Single-residue variants of a nanobody against a bacterial methyltransferase-family protein

The target is a bacterial protein containing a methylated-DNA-[protein]-cysteine S-methyltransferase DNA binding domain. The site considered here is made up of helices and nearby loops.

Target sequence: MNPQHAAFIAIVRTIPPGWVMSYGQVARAAGLPRHARRVGVALKQLPEGEEAPWWRVVSGEGRISARGLDGSDDLQRVLLQHEGVQFSAEGRIDLRRFAWG

The binder is a 124-residue nanobody (VHH) with the starting sequence: QVQLVESGGGLVQAGGSLRLSCAASGFTSSIKFLAWFRRAPGKEREFVAAINNGFGIKFYTDSVKGRFTISRDHAKNTVSLQMNSLRPEDTAVYYCAAMTEYYDFDVPENYDYWGQGTRVTVSA

Predicted complex (target, then binder):
């Protein structure tokens, strides 16, 4: 795993159940504030056998992304709701309430 | 349609171990979660453990964390529950269940398919 990806994954592993971070927050916490898009890449490219709570990372607007037909957005929503994270009628998470850090 | 068949139940002394198995057949590609629920005499079904079919993420009710392990064999379409350090309070009929849409995984009413159950008795 390259050093930038390792830094992002290390930050993501600190997010406790019931809390989220935005991609931008993860990037800033890793010392790479201009690289928020690379956080998403790092989470998608986790090596086999590596685990991180990728479902706890959301957009800066508190949204989860509909990514293709694999159902990962539906899974992310279920996992966050189980941890007590609330979504508005528009599908948004109030980051003032649920953002970690 | 999905069919689920449990096996591995039995009588065991407290502190012992059992491994339950659940064979899934039919339209198994539609499954989002596989789970174990249990029903003790005079009680309602309670959530024990679940595994997400695609990503393998595992969940446990608090009373079994550290003692029970859910696992999955993709090639055989089976889900297993390794139950260690069993207590008399674990005595119940254990049911395998499959959910084909993403809803709350610890709510039995969200599960579309159920096995007949396998009895586990833990003696003092």
């Amino acid at each position: 795993m390259n050093p930038q990806h390792a830094a992002f994954i290390a930050i993501v592993r600190t997010i406790p159940p019931g809390w989220v971070m935005s991609y931008g927050q993860v990037a800033r916490a890793a010392g790479l504030p201009r690289h928020a898009r690379r956080v998403g890449v790092a989470l998608k490219q986790l090596p086999e056998g590596e685990e991180a709570p990728w479902w706890r990372v959301v957009s800066g607007e508190g949204r989860i992304s509909a990514r293709g037909l694999d159902g990962s957005d539906d899974l992310q929503r279920v996992l966050l709701q189980h941890e007590g994270v609330q979504f508005s009628a528009e599908g948004r998470i109030d980051l003032r309430r649920f953002a970690w850090g | 349609q999905v069919q689920l068949v449990e096996s591995g139940g039995g009588l065991v002394q407290a502190g012992g171990s059992l491994r339950l198995s659940c064979a899934a057949s039919g339209f198994t590609s539609s499954i989002k979660f596989l789970a174990w629920f249990r029903r003790a005499p005079g009680k309602e079904r309670e959530f024990v453990a679940a595994i997400n079919n695609g990503f393998g993420i595992k969940f446990y009710t608090d009373s079994v964390k550290g003692r029970f392990t859910i696992s999955r064999d993709h090639a055989k379409n089976t889900v297993s529950l390794q139950m260690n350090s069993l207590r008399p309070e674990d005595t119940a009929v254990y049911y395998c269940a499959a959910m084909t849409e993403y809803y709350d995984f610890d709510v039995p009413e969200n599960y579309d398919y159920w096995g007949q159950g396998t009895r586990v008795t833990v003696s003092a």

All structures are predicted, and each binding outcome is computed from them rather than measured. Residues are numbered sequentially along each chain, not by an antibody scheme, and CDR1, CDR2 and CDR3 are the nanobody's variable loops. Each variant is made from the running best and compared with it.

1. I57S replaces the binder's Ile57, in CDR2, whose contacts are unknown because the starting design cannot be placed reliably on the target. Were the binder to take on this change, predicted binding would weaken. The variant's placement is also uncertain, so no contact explains the result, although the loss of nonpolar surface may matter.

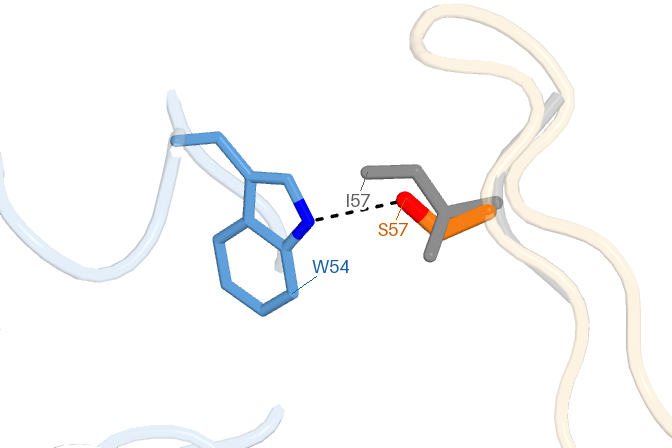
I57S near target Trp54, with the old binder laid onto the new pose, the old side chain in gray, the new one in orange and the target in blue. Here and below, any dashes link polar atoms that lie close in one sampled model; the discussion ignores those that don't recur across predictions.

2. F59W enlarges the ring of the binder's Phe59, another CDR2 residue with no assignable partners in the starting design. The computed binding verdict is unfavorable. The model again settles on no dependable arrangement, so crowding by the larger indole is only a conjecture.

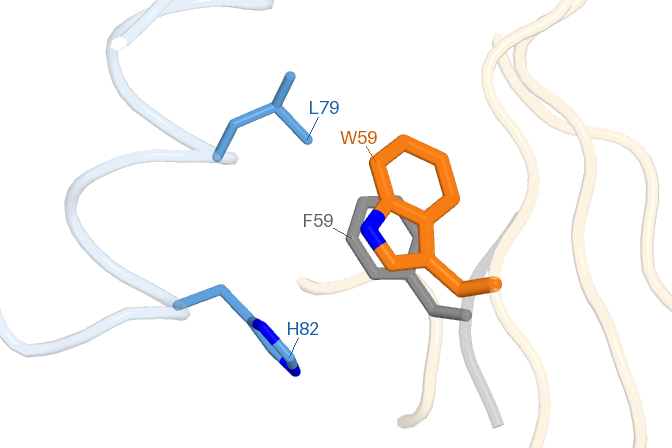
F59W with target Leu79 and His82.

3. Here F33D is examined, which puts a short acid in place of the binder's Phe33 in CDR1, whose contacts are likewise undefined. Predicted binding is diminished by it. No trustworthy geometry is available to explain this, though a carboxylate is generally much harder to bury than a phenyl ring.

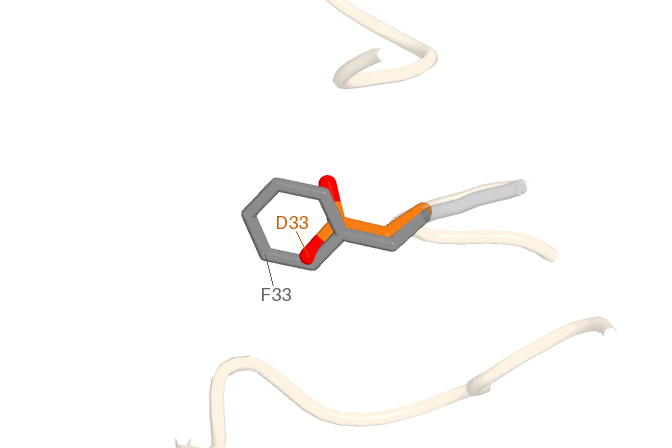
F33D, with the old binder laid onto the new pose and no target residue close enough to draw.

4. F55R exchanges the binder's Phe55, in CDR2 and also without known partners, for a long, positively charged side chain. The change boosts predicted affinity for the target and is carried forward. The complex now has a credible arrangement, in which Arg55 lies against target Trp54 and forms a hydrogen bond to the backbone of target Leu69. Arginine probably suits this spot because it combines packing surface with hydrogen-bond donors, which phenylalanine's side chain lacks.

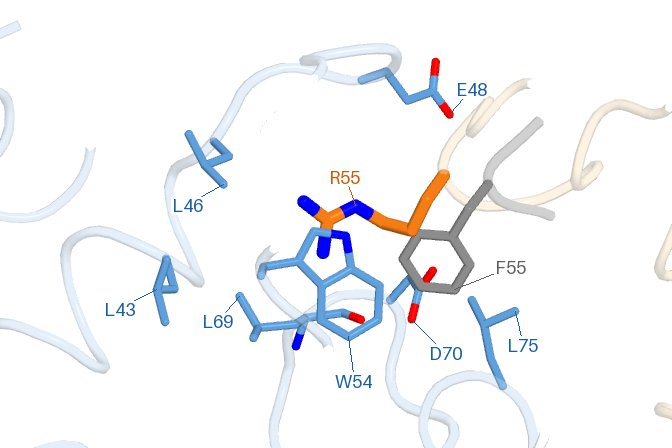
F55R among target residues including Leu43, Trp54, Leu69 and Leu75.

5. F105L alters the binder's Phe105, in CDR3, which rests against target Leu79 and His82. It seems that this change, when placed in the running best, is strongly unfavorable to modelled binding. The nanobody no longer has a well-defined position. Leucine is still hydrophobic, so the size or flat face of the ring is likely what these two helix residues require.

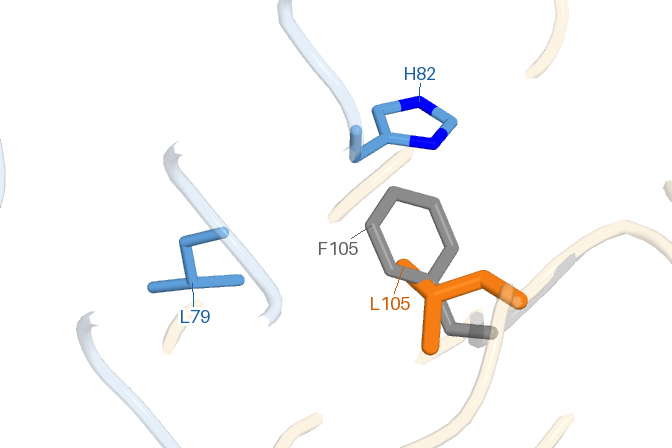
F105L laid onto the earlier design's pose, beside target Leu79 and His82.

6. R55E reverses the charge of the binder's Arg55, which contacts target Trp54 and the backbone of target Leu69. Put simply, it is predicted to make this binder stick far less tightly. No new contacts can be assigned with confidence. A glutamate side chain cannot donate a hydrogen bond to a backbone carbonyl, and it may also be repelled by the nearby target Asp70.

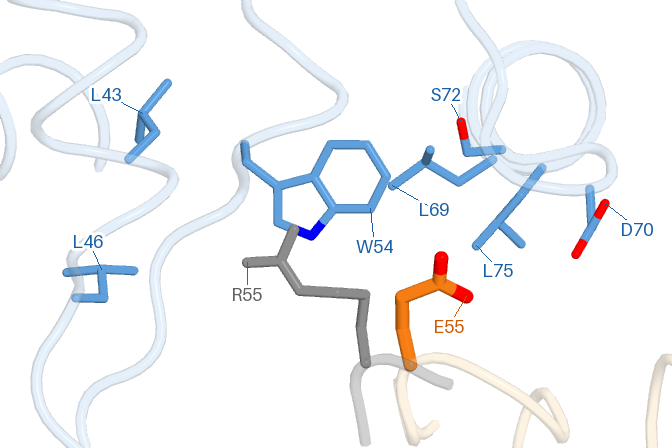
R55E with target residues including Trp54, Leu69 and Asp70.

7. I57E introduces an acid at the binder's Ile57, which in the running best sits against target Trp54 and Trp55. Were the binder to adopt it, the result would be a large loss of predicted binding. The docking becomes unreliable, plausibly because a charged group would have to shed water to lie on the two tryptophans. Together with I57S, this suggests a need for a nonpolar side chain.

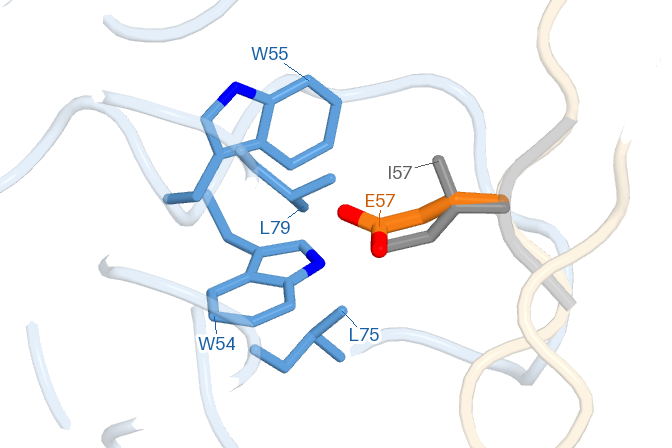
I57E laid onto the earlier design's pose, with target Trp54, Trp55, Leu75 and Leu79.

8. Y102H places a smaller ring at the binder's Tyr102, a CDR3 residue in contact with target Asp74 and Leu75. For this change, the computed binding verdict is strongly unfavorable. The variant cannot be positioned with any assurance. The compact, polar imidazole may offer too little nonpolar surface to this stretch of helix.

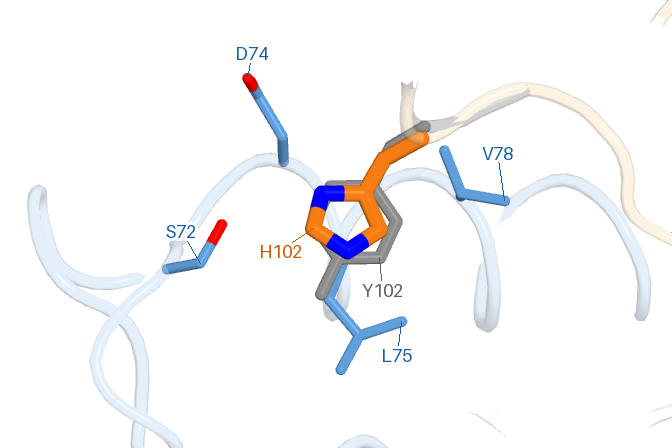
Y102H with target Ser72, Asp74, Leu75 and Val78.

9. Here Y102M is examined, which swaps the same tyrosine, lying on target Asp74 and Leu75, for a flexible thioether chain. Predicted binding is enhanced by it, and the running best becomes F55R+Y102M. Met102 keeps both contacts and also reaches target Val78. A pliable nonpolar chain probably follows the helix surface better than either rigid ring does.

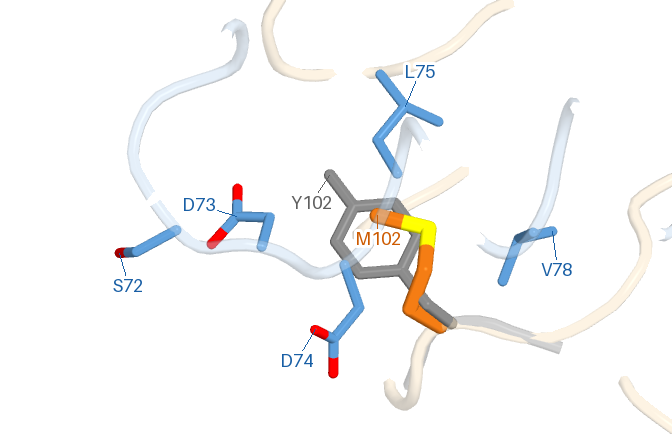
Y102M with target residues including Asp74, Leu75 and Val78.

10. F59V shortens the binder's Phe59, which now leans on target Leu79. The change compromises predicted affinity. Val59 only grazes that leucine, and although the binder's Ile57 picks up a contact with it, the binder's Asp104 loses both its hydrogen bond and its packing with target His82. Valine appears too short for the gap, with effects that spread to CDR3.

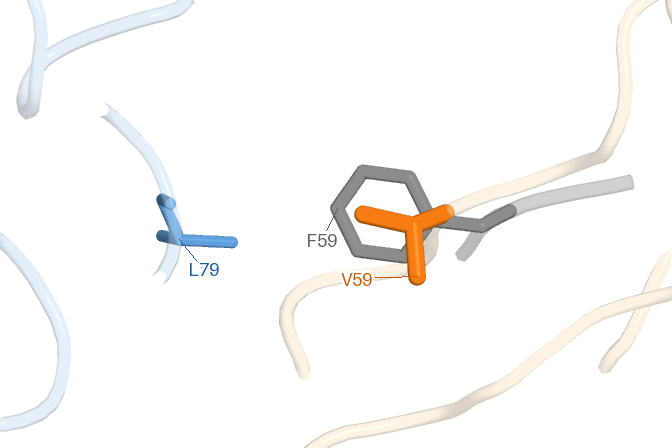
F59V beside target Leu79.

11. R55S trims the binder's Arg55. In the running best this residue lies against target Trp54 and Leu75, hydrogen-bonds to the backbone of target Leu43, and shares a main-chain hydrogen bond with target Gly49. The change seems highly unfavorable to computed binding. No reliable arrangement remains, presumably because serine, although able to donate a hydrogen bond, is too short to reach the side chain's former partners.

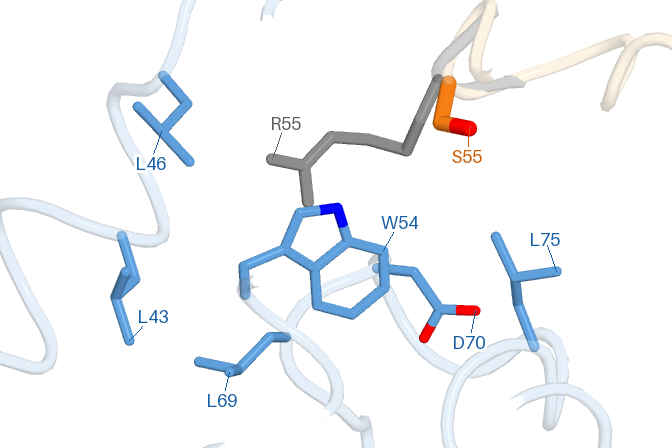
R55S laid onto the earlier design's pose, with target residues including Leu43, Trp54 and Leu75.

12. F59L replaces the ring of the binder's Phe59, which contacts target Leu79, with an aliphatic group. Put simply, the binder is expected to stick about as tightly as before, and Phe59 is retained. Leu59 preserves the contact, while the binder's Arg55 gains one with target Asp70. Given the results for valine and tryptophan, the position seems to need a hydrophobic group of intermediate size, aromatic or not.

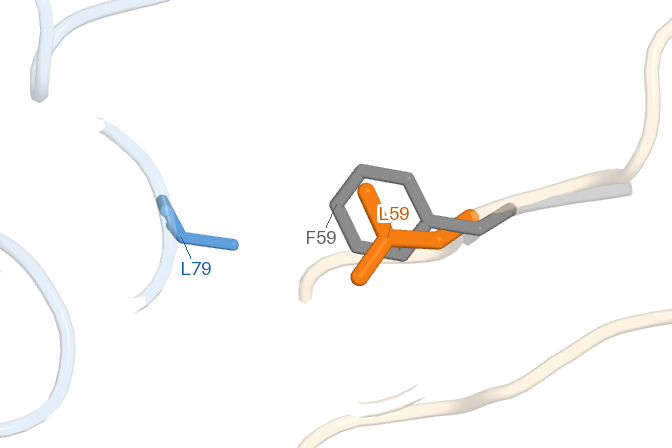
F59L beside target Leu79.

13. I57F sets an aromatic ring at the binder's Ile57, the partner of target Trp54 and Trp55. Were the binder to take it on, predicted binding would fall sharply. Phe57 touches target Trp54 and Leu75 but misses target Trp55. The binder's Asn52 parts from target Leu75, and the binder's Arg55 loses target Trp54 while gaining target Asp70. The ring probably displaces its neighbors, which implies that shape matters here as well as hydrophobicity.

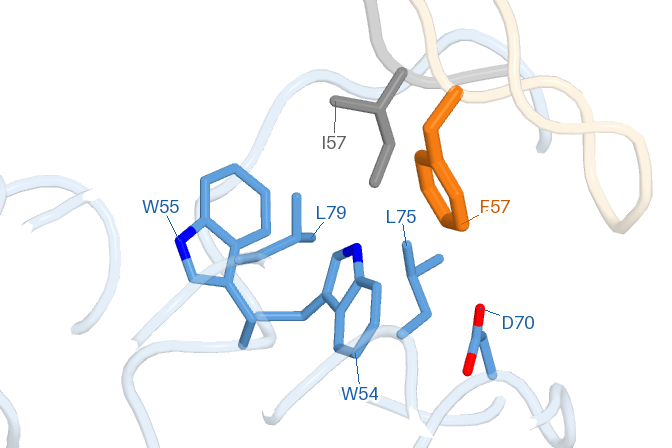
I57F with target Trp54, Trp55, Asp70, Leu75 and Leu79.

14. R55Q substitutes a neutral amide for the binder's Arg55, which engages the target's Trp54 and Leu75 and its backbone at Leu43 and Gly49. The predicted binding verdict is unfavorable. Gln55 keeps only the contact with target Leu75. Its intermediate length may explain why it costs less than serine, and its lack of charge why it costs less than glutamate.

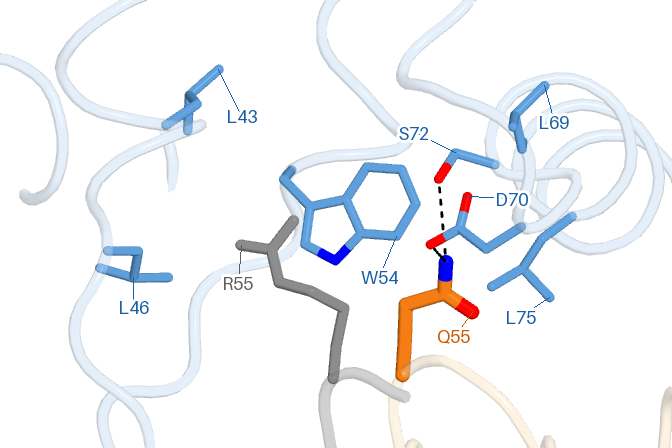
R55Q with target residues including Leu43, Trp54 and Leu75.

15. Here R55T is examined, a short, branched replacement for the same arginine, with its packing on target Trp54 and Leu75 and its bonds to the target backbone. Modelled binding is greatly diminished by it. The complex becomes too uncertain for contacts to be read. As with serine, a hydroxyl held close to the main chain probably lacks the necessary reach.

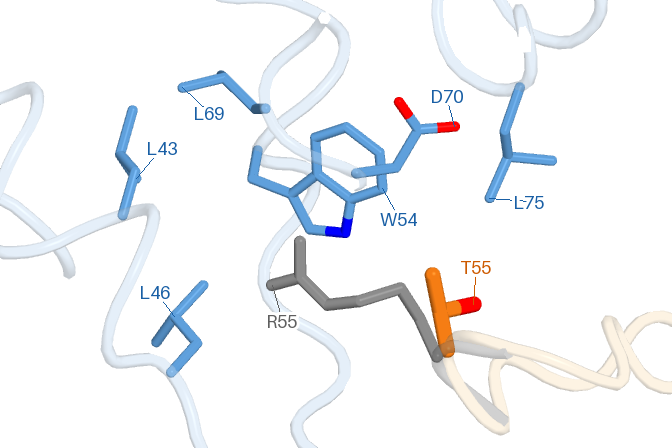
R55T laid onto the earlier design's pose, with target residues including Leu43, Trp54 and Leu75.

16. R55Y puts a phenol where the binder's Arg55 meets target Trp54, Leu75 and the neighboring backbone. The change spares predicted affinity, and the running best keeps arginine. Tyr55 lies against both target side chains but makes none of the earlier hydrogen bonds, so neither those bonds nor a positive charge appears essential. A long side chain with a polar tip may be the shared requirement, although the contacts do not show why tyrosine matches arginine when phenylalanine, in an earlier background, falls short.

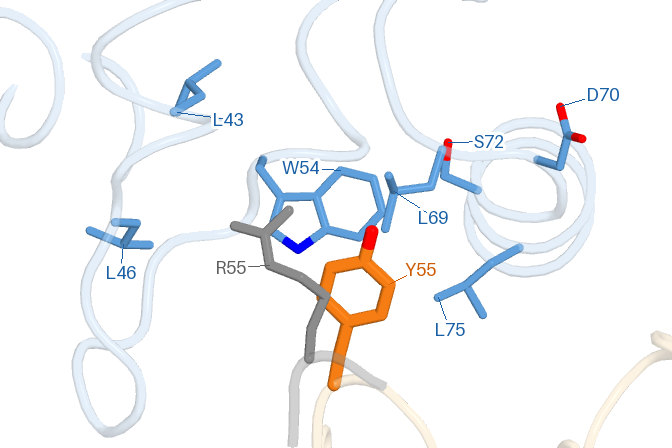
R55Y with target residues including Trp54, Asp70 and Leu75.

17. Y103R gives a positive charge to the binder's position 103, in CDR3, where tyrosine only brushes target Val78. It seems that this change, when placed in the running best, is favorable to predicted binding, and it is carried forward. Arg103 makes equally slight contact with that valine, so the contacts do not explain the gain. Longer-range attraction to acidic target residues such as Asp74 is one untested possibility.

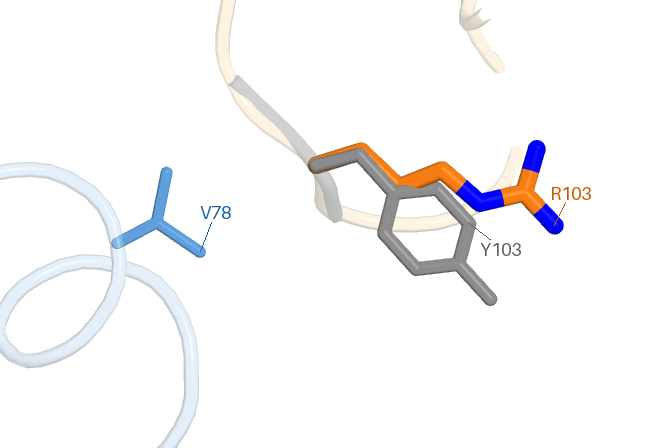
Y103R beside target Val78.

The best design overall is F55R+Y102M+Y103R. It is predicted to bind far better than the starting design, and its interface is modelled with moderate confidence.

Final sequence: QVQLVESGGGLVQAGGSLRLSCAASGFTSSIKFLAWFRRAPGKEREFVAAINNGRGIKFYTDSVKGRFTISRDHAKNTVSLQMNSLRPEDTAVYYCAAMTEMRDFDVPENYDYWGQGTRVTVSA

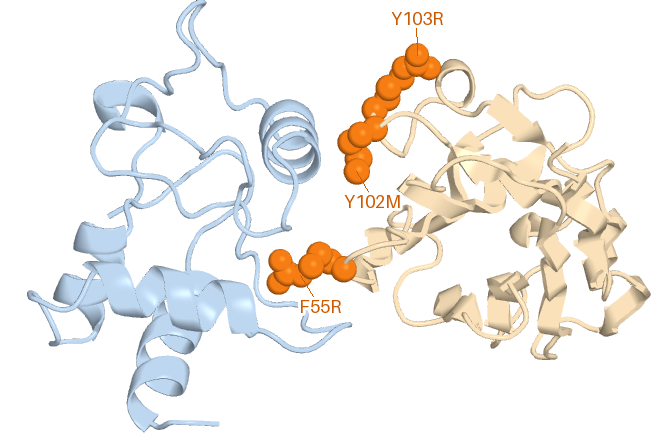
The whole final complex, with the target in pale blue, the binder in pale orange and the side chains of F55R+Y102M+Y103R as orange spheres.

The predictions favor a binder that covers the target's loop residues Trp54 and Trp55 and its helical Leu75, Val78 and Leu79 with well-fitted side chains, supported by hydrogen bonds. In the binder's CDR2, position 55 does best with a long, polar-tipped residue that reaches target Trp54, either arginine or tyrosine. In the final model, Arg55 also bonds to the target backbone at Leu43, Gly49 and Leu69. Binder position 57 favors isoleucine against the two tryptophans, and position 59 accepts phenylalanine or leucine against target Leu79.

In the binder's CDR3, the predictions favor flexible, nonpolar methionine at 102, phenylalanine at 105 against target Leu79 and His82, and, for unclear reasons, arginine at 103. The binder's Phe33 and Asn52 flank target Leu75, its Asp104 hydrogen-bonds to target His82, and its framework His74 hydrogen-bonds to target Glu48, though of these only Phe33 is tested by a variant. The binder substitutions to avoid, on these predictions, are acids at 33, 55 and 57; serine, threonine, glutamine or phenylalanine at 55; serine or phenylalanine at 57; valine or tryptophan at 59; histidine at 102; and leucine at 105.